The surface this nanobody covers on its target, a JAB domain-containing protein from Flavobacteriaceae, consists mainly of two helical stretches and the loops beside them. It mixes greasy side chains with charged ones. Every structure and binding outcome here comes from computation, and nothing has been measured.

Target: MKILKSRLREIQAKYKTVKDVNNACIHSSKDVANYFRRIFPVELDDRESMVVLYLNNSNTTVGYSIAGIGGITSTVVDVRLILRDGLLTGSTSMIICHNHPSGSLKPSQADLNLTKKVKTAAKVMDITLLDSLILTEDSYYSFADEGKL

Starting nanobody: EVQLVESGGGLVQPGGSLRLSCAASGVISSTAPVGWFRQAPGKGREFVATHVWKDDEWRTNYADSVKGRFTISRDNAGNSVYLQMNSLRAEDTAVYYCLFLQLSLDDPDDVKAYWGQGTQVTVSS

Co-folded model of the target and the binder:
């Protein structure tokens, strides 16, 4: 290994900071898509990530968690942690959302499998998966609206 | 297989206290997430209190309606969870359920929820 005189530099990525977001009562997929835009930890065209929104029995938000932040590799989502945070927040329902940096609104097979797995797992705790969203910079896809939930 | 035994419910006057217990028999993780829920007649199940290990610390959460009056705790082995209920009110009348969430350390798909069968709490003059 040859050591050079030049110093190694750290490349710092800027992450989106979520601040001053109030709880809200959710009435539509469009409302929740706009709500997710305010809490996503990354720019929607930069890298894939997944956010879980937790709700009470009045469809009012009670918290959120970042279930994964992807990069060059695919995002790894751990359903055990999603359910743990569901319990911690005392939620009765949840909505999951991930972004497609490419701008594609088409669910992959992995997206379909993950949505089904989360839905099934949440039911063991009497938690309803209300929707799964794909978010892009300009638009969104709702599994519930498209009959895929 | 894990079985839950709930106890401590009953009839109490307003302003009184009760302590609910929920003991898990069988093998369950000492860090298993736990919670108390309740359901009044004609209403949906409502969260009461939770106790969860996250980010290297124990975290608790309480419904706004019970904050300052109810306290969740668990024993050192983690197999029993308690709900101390003080300053009870008529609106606390419900069936109370405990929940243990067992998460496998080795299998991300192995999640099991164990619900108690419920214990009745009645707050009445």
């Amino acid at each position: 290994m040859k050591i050079l005189k030049s110093r190694l530099r750290e490349i710092q990525a800027k992450y989106k900071t979520v601040k001053d977001v109030n709880n809200a009562c959710i009435h539509s997929s469009k409302d929740v898509a706009n709500y997710f835009r305010r809490i996503f930890p990354v720019e929607l065209d930069d890298r894939e990530s997944m956010v879980v929104l937790y709700l009470n029995n009045s469809n009012t938000t009670v918290g959120y968690s970042i279930a994964g932040i992807g990069g060059i590799t695919s995002t790894v989502v751990d359903v055990r942690l999603i359910l743990r945070d569901g319990l911690l927040t005392g939620s009765t329902s949840m909505i999951i959302c991930h972004n497609h940096p490419s701008g594609s609104l088409k669910p992959s097979q992995a997206d379909l499998n993950l949505t089904k797995k989360v839905k099934t797992a949440a039911k063991v705790m009497d938690i309803t998966l209300l929707d799964s969203l794909i978010l892009t910079e300009d638009s969104y896809y709702s599994f519930a609206d498209e009959g895929k939930l | 297989e894990v079985q839950l035994v709930e106890s401590g419910g009953g009839l109490v006057q307003p302003g009184g206290s009760l302590r609910l217990s929920c003991a898990a028999s069988g093998v369950i993780s000492s860090t298993a997430p736990v919670g108390w829920f309740r359901q009044a007649p004609g209403k949906g199940r409502e969260f009461v209190a939770t106790h969860v290990w996250k980010d290297d610390e124990w975290r608790t959460n309480y419904a706004d309606s019970v904050k300052g009056r109810f306290t969740i705790s668990r024993d050192n082995a983690g197999n029993s969870v308690y709900l101390q209920m003080n300053s009870l009110r008529a609106e606390d009348t419900a069936v109370y359920y405990c929940l243990f969430l067992q998460l496998s350390l080795d299998d991300p798909d192995d999640v099991k929820a164990y619900w108690g069968q419920g214990t009745q709490v009645t707050v009445s003059s």

Numbering runs sequentially along each chain and follows no antibody scheme. One target helix presents Arg80, Leu83, Arg84, Leu87 and Leu88, and the other Lys117, Val124 and Met125. In the starting model, the binder's CDR2 loop lies over the Arg84 to Leu88 stretch, CDR3 spans both helices, and framework residues line the edge. Each step mutates the baseline, meaning the best design so far.

## Step 1: CDR1 and CDR3

V34Y/L103I/P108D/D109V has a strongly unfavorable predicted effect on binding. In the baseline, binder Val34 grazes target Leu87, while Leu103 and Pro108 rest on target Arg80 and Asp78. Binder Asp109 forms a salt bridge with target Lys117, which valine cannot do, and the new Asp108 could repel Asp78. The variant has no reliable pose, so these remain guesses, and the starting design stays the baseline.

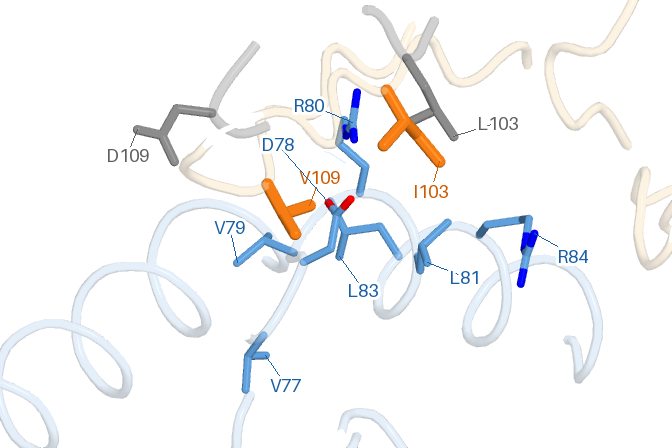
D109V and L103I overlaid on the baseline pose near target Asp78 and Arg80, with old side chains gray, new ones orange and target residues blue. Dashes in these pictures mark polar contacts in a single prediction; the discussion ignores those that don't recur across predictions.

## Step 2: Position 107

Grafting D107I onto the baseline greatly loosens its predicted grip. Binder Asp107 only brushes target Arg80, yet with isoleucine the nanobody cannot be placed with confidence. So faint a contact does not explain the loss. The mutation is set aside.

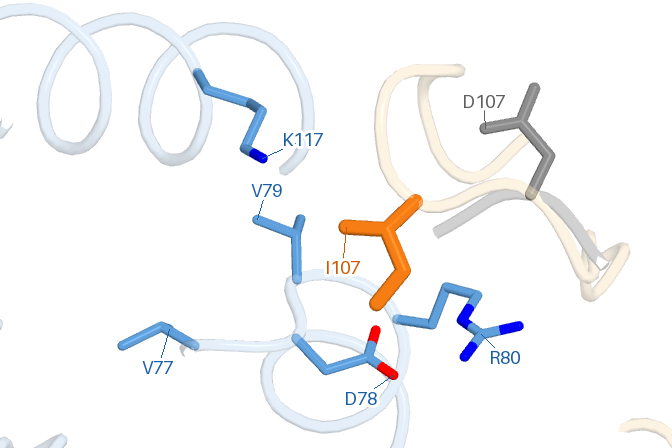
D107I overlaid on the baseline pose near target Asp78, Arg80 and Lys117.

## Step 3: Position 50

The computed effect of T50K is severely detrimental. Thr50, in CDR2, sits against target Leu87 and hydrogen-bonds to the backbone of Leu88. A long, charged lysine probably fits poorly against these leucines, and no dependable pose emerges. Thr50 stays.

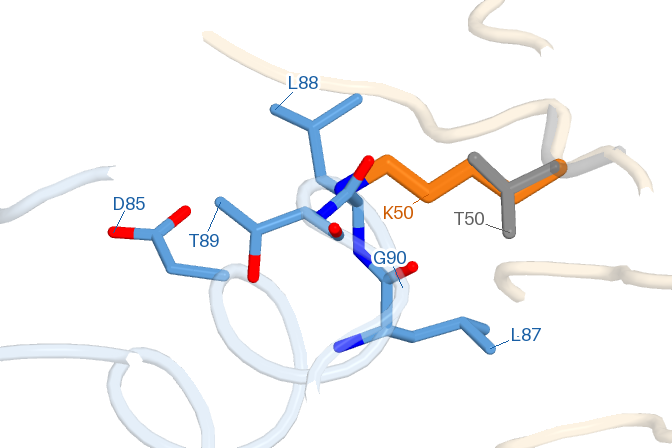
T50K overlaid on the baseline pose beside target Leu87 and Leu88.

## Step 4: CDR2 and CDR3

With K54Y/L105F/D107I/V111F in place, predicted binding is stronger than for the baseline. Binder Lys54 pairs with target Asp85 but lies close to the like charge of Arg84. Tyrosine gives up the salt bridge, removes that repulsion and lies against Arg84 and Leu88.

In CDR3, Val111 touches target Arg80 and Leu83, whereas the larger Phe111 also reaches Val79, Ala121 and Val124, bridging the helices with a hydrophobic ring. The backbone hydrogen bond to Arg80 disappears at binder position 105, where phenylalanine makes only glancing contact, and one appears at Ile107. Binder Thr50 gains a hydrogen bond to the backbone of target Leu87, and Leu99 now meets target Met125.

No single mutation can take the credit, and D107I, harmful alone, evidently depends on context. All four enter the new baseline.

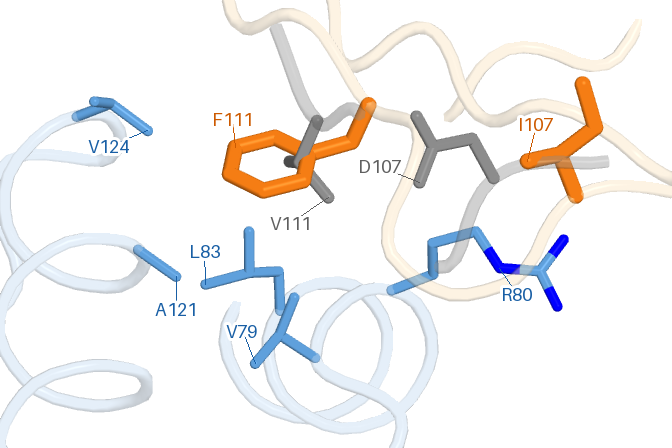
V111F and D107I with target Val79, Arg80, Leu83, Ala121 and Val124.

## Step 5: Position 33

P33L is predicted to be highly unfavorable for binding, and is dropped. Pro33, in CDR1, lightly touches target Arg84 and Leu87, and the leucine variant finds no convincing pose. Proline restricts the backbone, so its value may lie in shaping the loop.

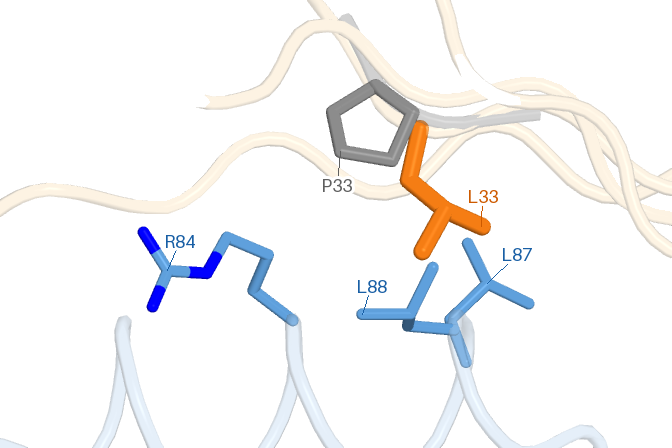
P33L overlaid on the baseline pose near target Arg84, Leu87 and Leu88.

## Step 6: Position 110

Under D110E, the modelled interface becomes much weaker. Asp110, in CDR3, only skims target Arg80. Glutamate keeps the charge and adds a single methylene group, yet the pose becomes uncertain. The contacts offer no explanation, and Asp110 is retained.

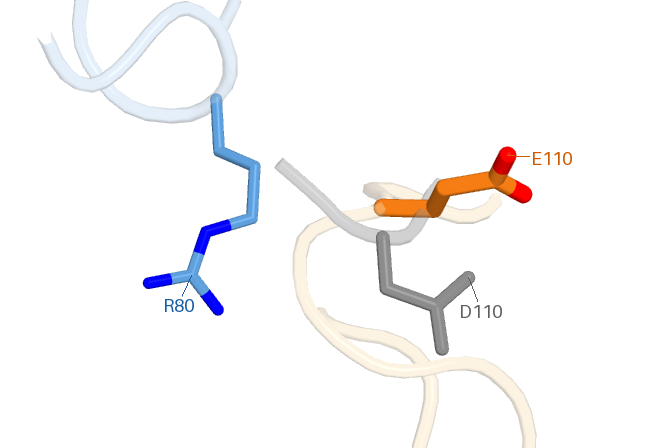
D110E beside target Arg80.

## Step 7: Positions 52, 107, 108 and 111

V52D/I107V/P108L/F111L is expected to harm binding greatly. Binder Val52 nestles among target Arg84, Leu87 and Leu88, where aspartate would put a charge against leucines. Leu111 would offer less surface than the phenylalanine spanning the helices. Binder Ile107 and Pro108 meet Arg80 through a backbone bond and a light touch, respectively. Without a trustworthy pose the causes cannot be separated, and the baseline stands.

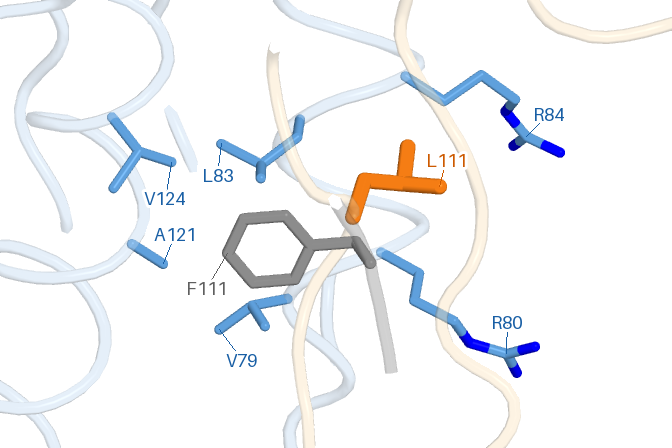
F111L overlaid on the baseline pose among target Val79, Leu83, Ala121 and Val124.

## Step 8: Position 29

Adding S29P to the baseline improves its predicted grip. Neither serine nor proline at this CDR1 position makes a lasting contact with the target, so direct contacts do not account for the gain. Proline may stiffen the loop in a useful shape. S29P joins the baseline.

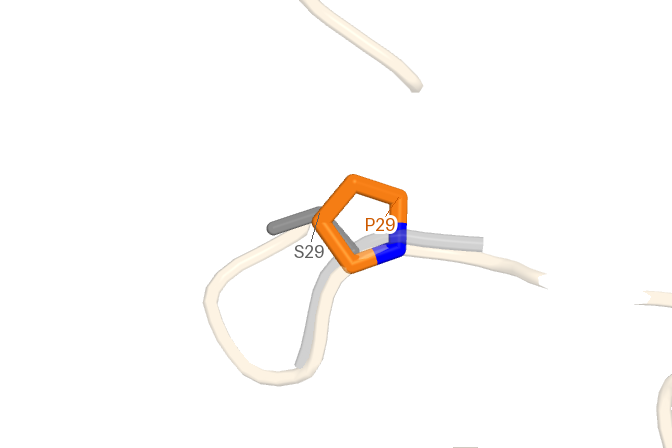
S29P, with no target residue close enough to be drawn.

## Step 9: Position 54

The predicted effect of Y54E is very damaging, so tyrosine stays. Binder Tyr54 covers target Arg84 and Leu88, and with glutamate no credible pose remains. Although an acid might pair with Arg84, it would offer Leu88 little hydrophobic surface and could repel target Asp85.

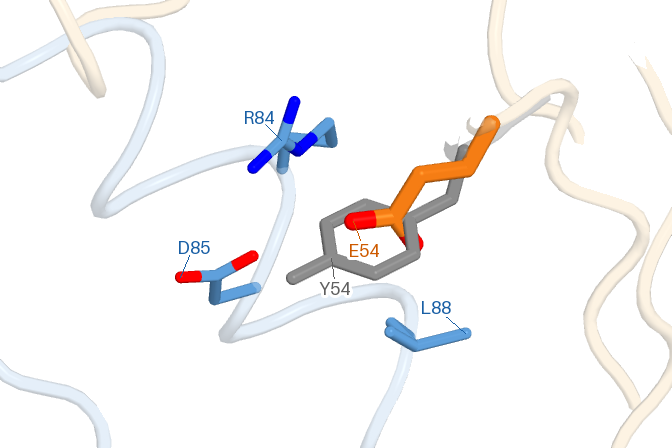
Y54E overlaid on the baseline pose near target Arg84, Asp85 and Leu88.

## Step 10: Positions 34 and 103 to 105

With V34P/L103Y/S104R/F105T in place, computed binding is far weaker, and the set is discarded. In the current baseline, binder Leu103 leans on target Arg80 and Arg84, Ser104 bonds to Arg80 through its backbone, and Phe105 now packs against Arg80 and Leu81. Arg104 would add positive charge near these arginines, Thr105 would remove a ring, and Pro34 could distort CDR1. Any might contribute to the unresolved pose.

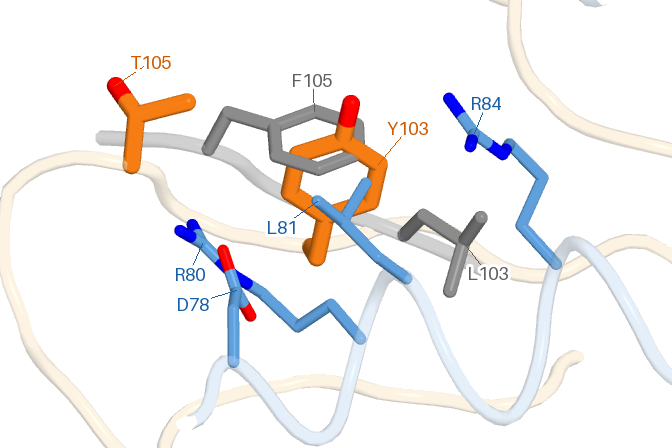
L103Y and F105T near target Arg80, Leu81 and Arg84.

## Step 11: Positions 50, 54, 101 and 105

T50M/Y54K/L101S/F105E is strongly unfavorable for predicted binding and is not kept. Binder Leu101 lies on target Leu83 and Met125, which small, polar serine would cover poorly. Met50 lengthens the side chain at target Leu87, Lys54 could restore the repulsion with Arg84, and Glu105 replaces the ring at Leu81. Lost hydrophobic packing is a plausible cause, but there is no firm pose to check.

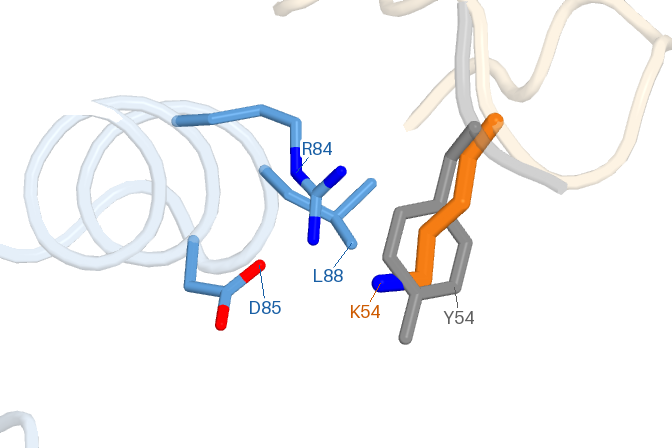
Y54K overlaid on the baseline pose near target Arg84, Asp85 and Leu88.

## Step 12: Four CDR3 positions

Under L99T/L103F/I107E/F111L, the interface is expected to weaken sharply. Binder Leu99 contacts target Leu87 and Met125. Shrinking it along with Phe111 could leave gaps over the hydrophobic patch, while Phe103 and Glu107 add bulk and charge beside target Arg80. The variant cannot be reliably positioned, and the baseline holds.

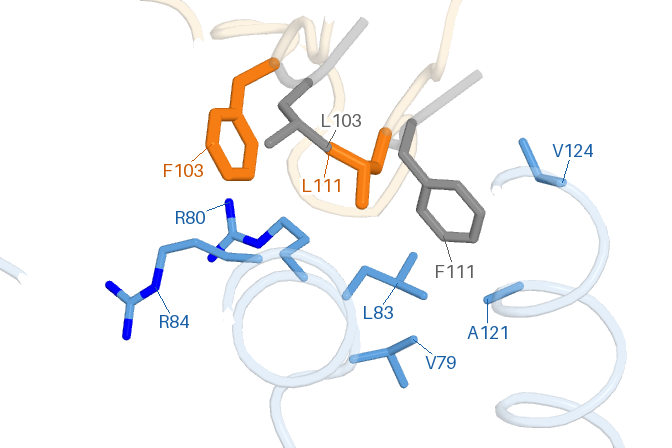
F111L and L103F with target Arg80, Leu83, Arg84 and Val124.

## Step 13: Positions 33, 99, 101 and 111

Introducing P33V/L99I/L101I/F111L greatly loosens the modelled grip, leaving the pose in doubt. Every replacement is hydrophobic, but isoleucine branches closer to the backbone than leucine and may fit differently against target Leu83, Leu87 and Met125. The binder also loses Pro33 and the Phe111 ring, so the cause is unassigned. None is carried forward.

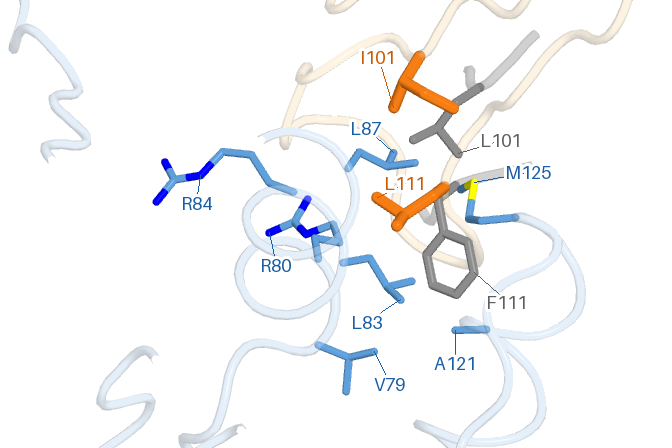
F111L and L101I among target Leu83, Leu87, Ala121 and Met125.

## Step 14: Positions 33, 34, 101 and 103

The effect of P33M/V34I/L101V/L103N is predicted to be heavily detrimental. The CDR1 mutations enlarge residues that just reach target Leu87. In CDR3, Val101 may fall short of target Leu83 and Met125, and Asn103 offers the arginines less nonpolar surface. No secure pose is found, and the baseline is unchanged.

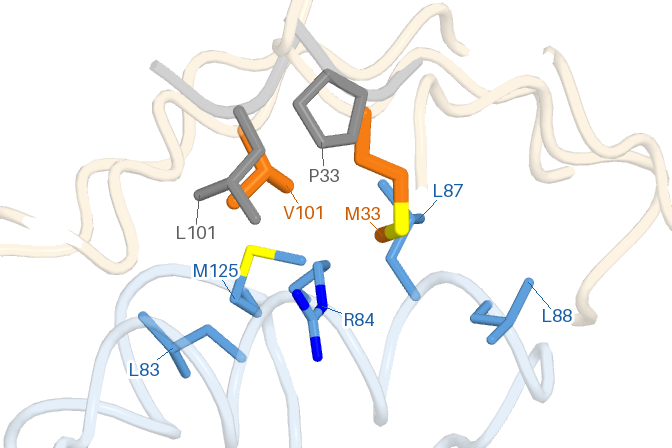
L101V and P33M overlaid on the baseline pose near target Leu83, Leu87 and Met125.

## Step 15: Positions 34, 50, 54 and 105

With V34I/T50F/Y54N/F105T in place, expected binding falls far below the baseline, and the variant is rejected. Ile34 and Phe50 add bulk near target Leu87, while Asn54 and Thr105 remove the rings covering target Leu88 and Leu81. Crowding, lost packing or both could underlie the lack of a clear pose.

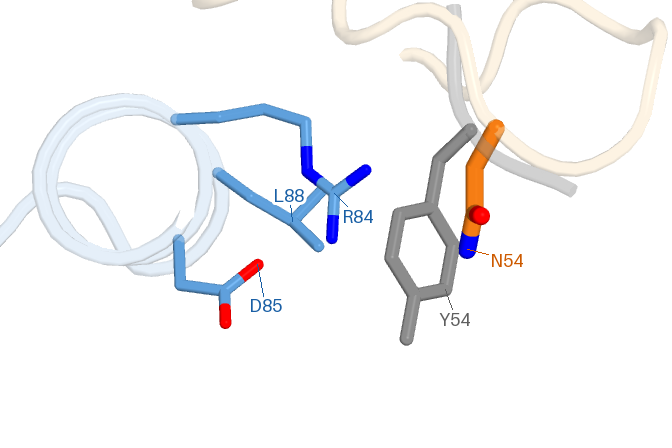
Y54N overlaid on the baseline pose near target Arg84, Asp85 and Leu88.

## Step 16: Position 99

L99F is predicted to be very unfavorable for binding. Here the variant does hold a pose, and phenylalanine touches target Leu87 and Met125 just as leucine does. Around it, binder Leu101 gains contact with Leu87 while framework Phe37 loses it. The larger ring seems to disturb an already snug cluster, so Leu99 stays.

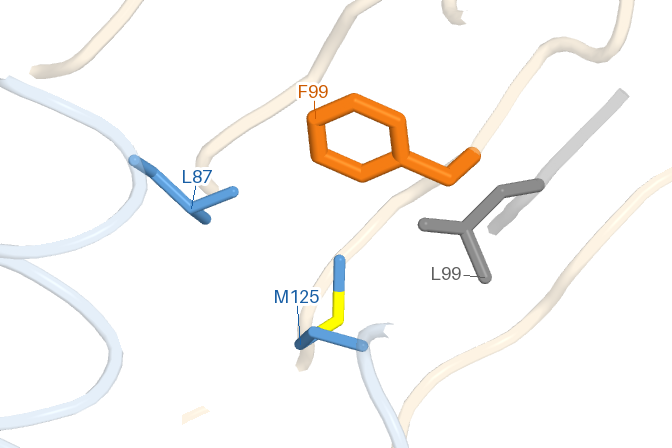
L99F against target Leu87 and Met125.

## Step 17: Positions 54, 105, 108 and 109

Under Y54I/F105V/P108I/D109E, the computed interface becomes far weaker, with no settled pose. Branched aliphatic side chains replace the binder's rings at target Leu88 and Leu81, and Ile108 removes a proline's restraint on CDR3. Glu109 keeps the charge that pairs with target Lys117 but changes its reach. The effects cannot be disentangled, and the set is dropped.

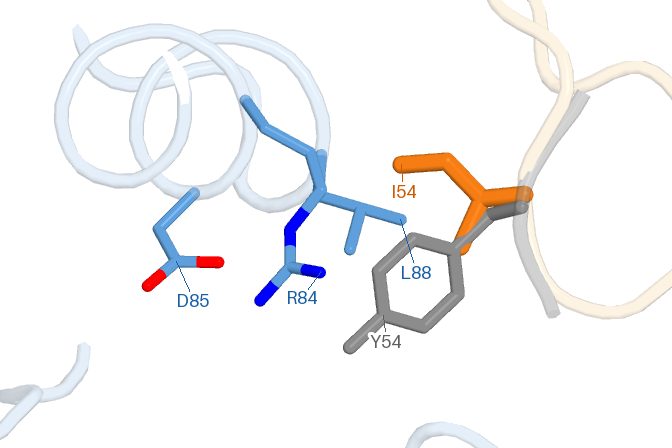
Y54I near target Arg84, Asp85 and Leu88.

## Step 18: Positions 54, 105, 108 and 110

Y54W/F105A/P108Q/D110K carries a large predicted penalty for binding and is not adopted. Trp54 remains aromatic but is bulkier, and Ala105 strips away the ring lying on target Arg80 and Leu81. Gln108 may loosen CDR3, and Lys110 could repel Arg80. With the pose ill-defined, none can be singled out.

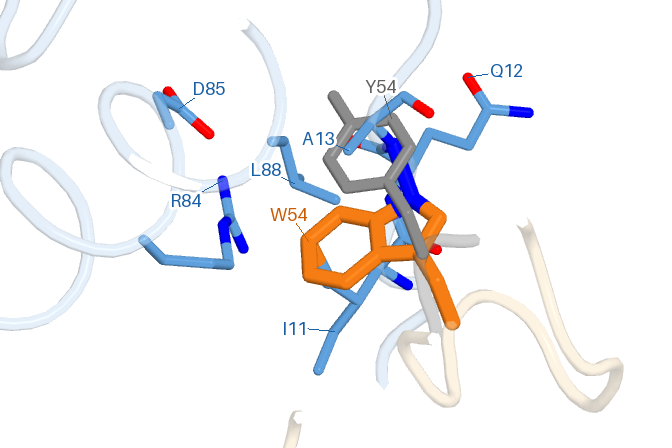
Y54W with target Arg84, Asp85 and Leu88, and Ile11 to Ala13.

## What the target asks of a binder

The best design is the baseline from step 8, carrying S29P/K54Y/L105F/D107I/V111F. It is predicted to bind far better than the start, with moderate confidence in its modelled interface.

Final nanobody: EVQLVESGGGLVQPGGSLRLSCAASGVIPSTAPVGWFRQAPGKGREFVATHVWYDDEWRTNYADSVKGRFTISRDNAGNSVYLQMNSLRAEDTAVYYCLFLQLSFDIPDDFKAYWGQGTQVTVSS

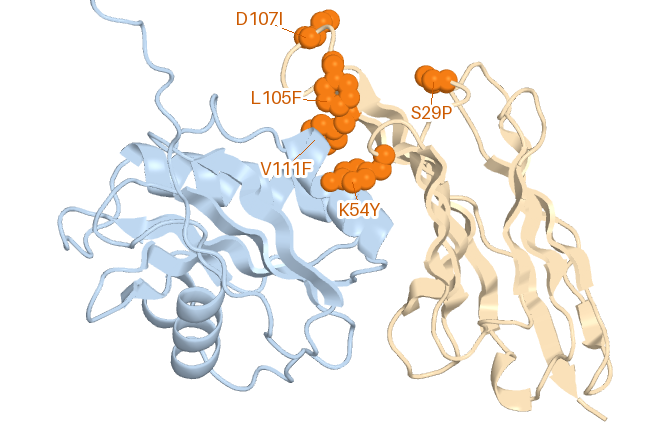
The final complex, with the target pale blue, the binder pale orange and side chains that differ from the start as orange spheres.

The predictions favor close hydrophobic packing over target Leu83, Leu87, Leu88 and Met125, supplied by binder Phe37, Thr50, Val52, Leu99 and Leu101. They also favor rings at binder positions 54, 105 and 111, though these are supported only as a group with Ile107. Tyr54 covers target Arg84 and Leu88, Phe105 covers Arg80 and Leu81, and Phe111 spans the helices.

Polar contacts complete the model. The backbones of binder Ser104 and Ile107 bond to target Arg80, while Asn61 and Trp115 bond to the backbones of target Leu88 and Val124. Binder Asp109 pairs with target Lys117, and Arg45 with target Asp126. Away from the contacts, proline is preferred to serine at binder position 29.

The single mutations argue against lysine at binder position 50, glutamate at 54 and a bulkier ring at 99. They also favor leaving Pro33 and Asp110 alone, since even residues that scarcely meet the target can matter greatly to predicted binding.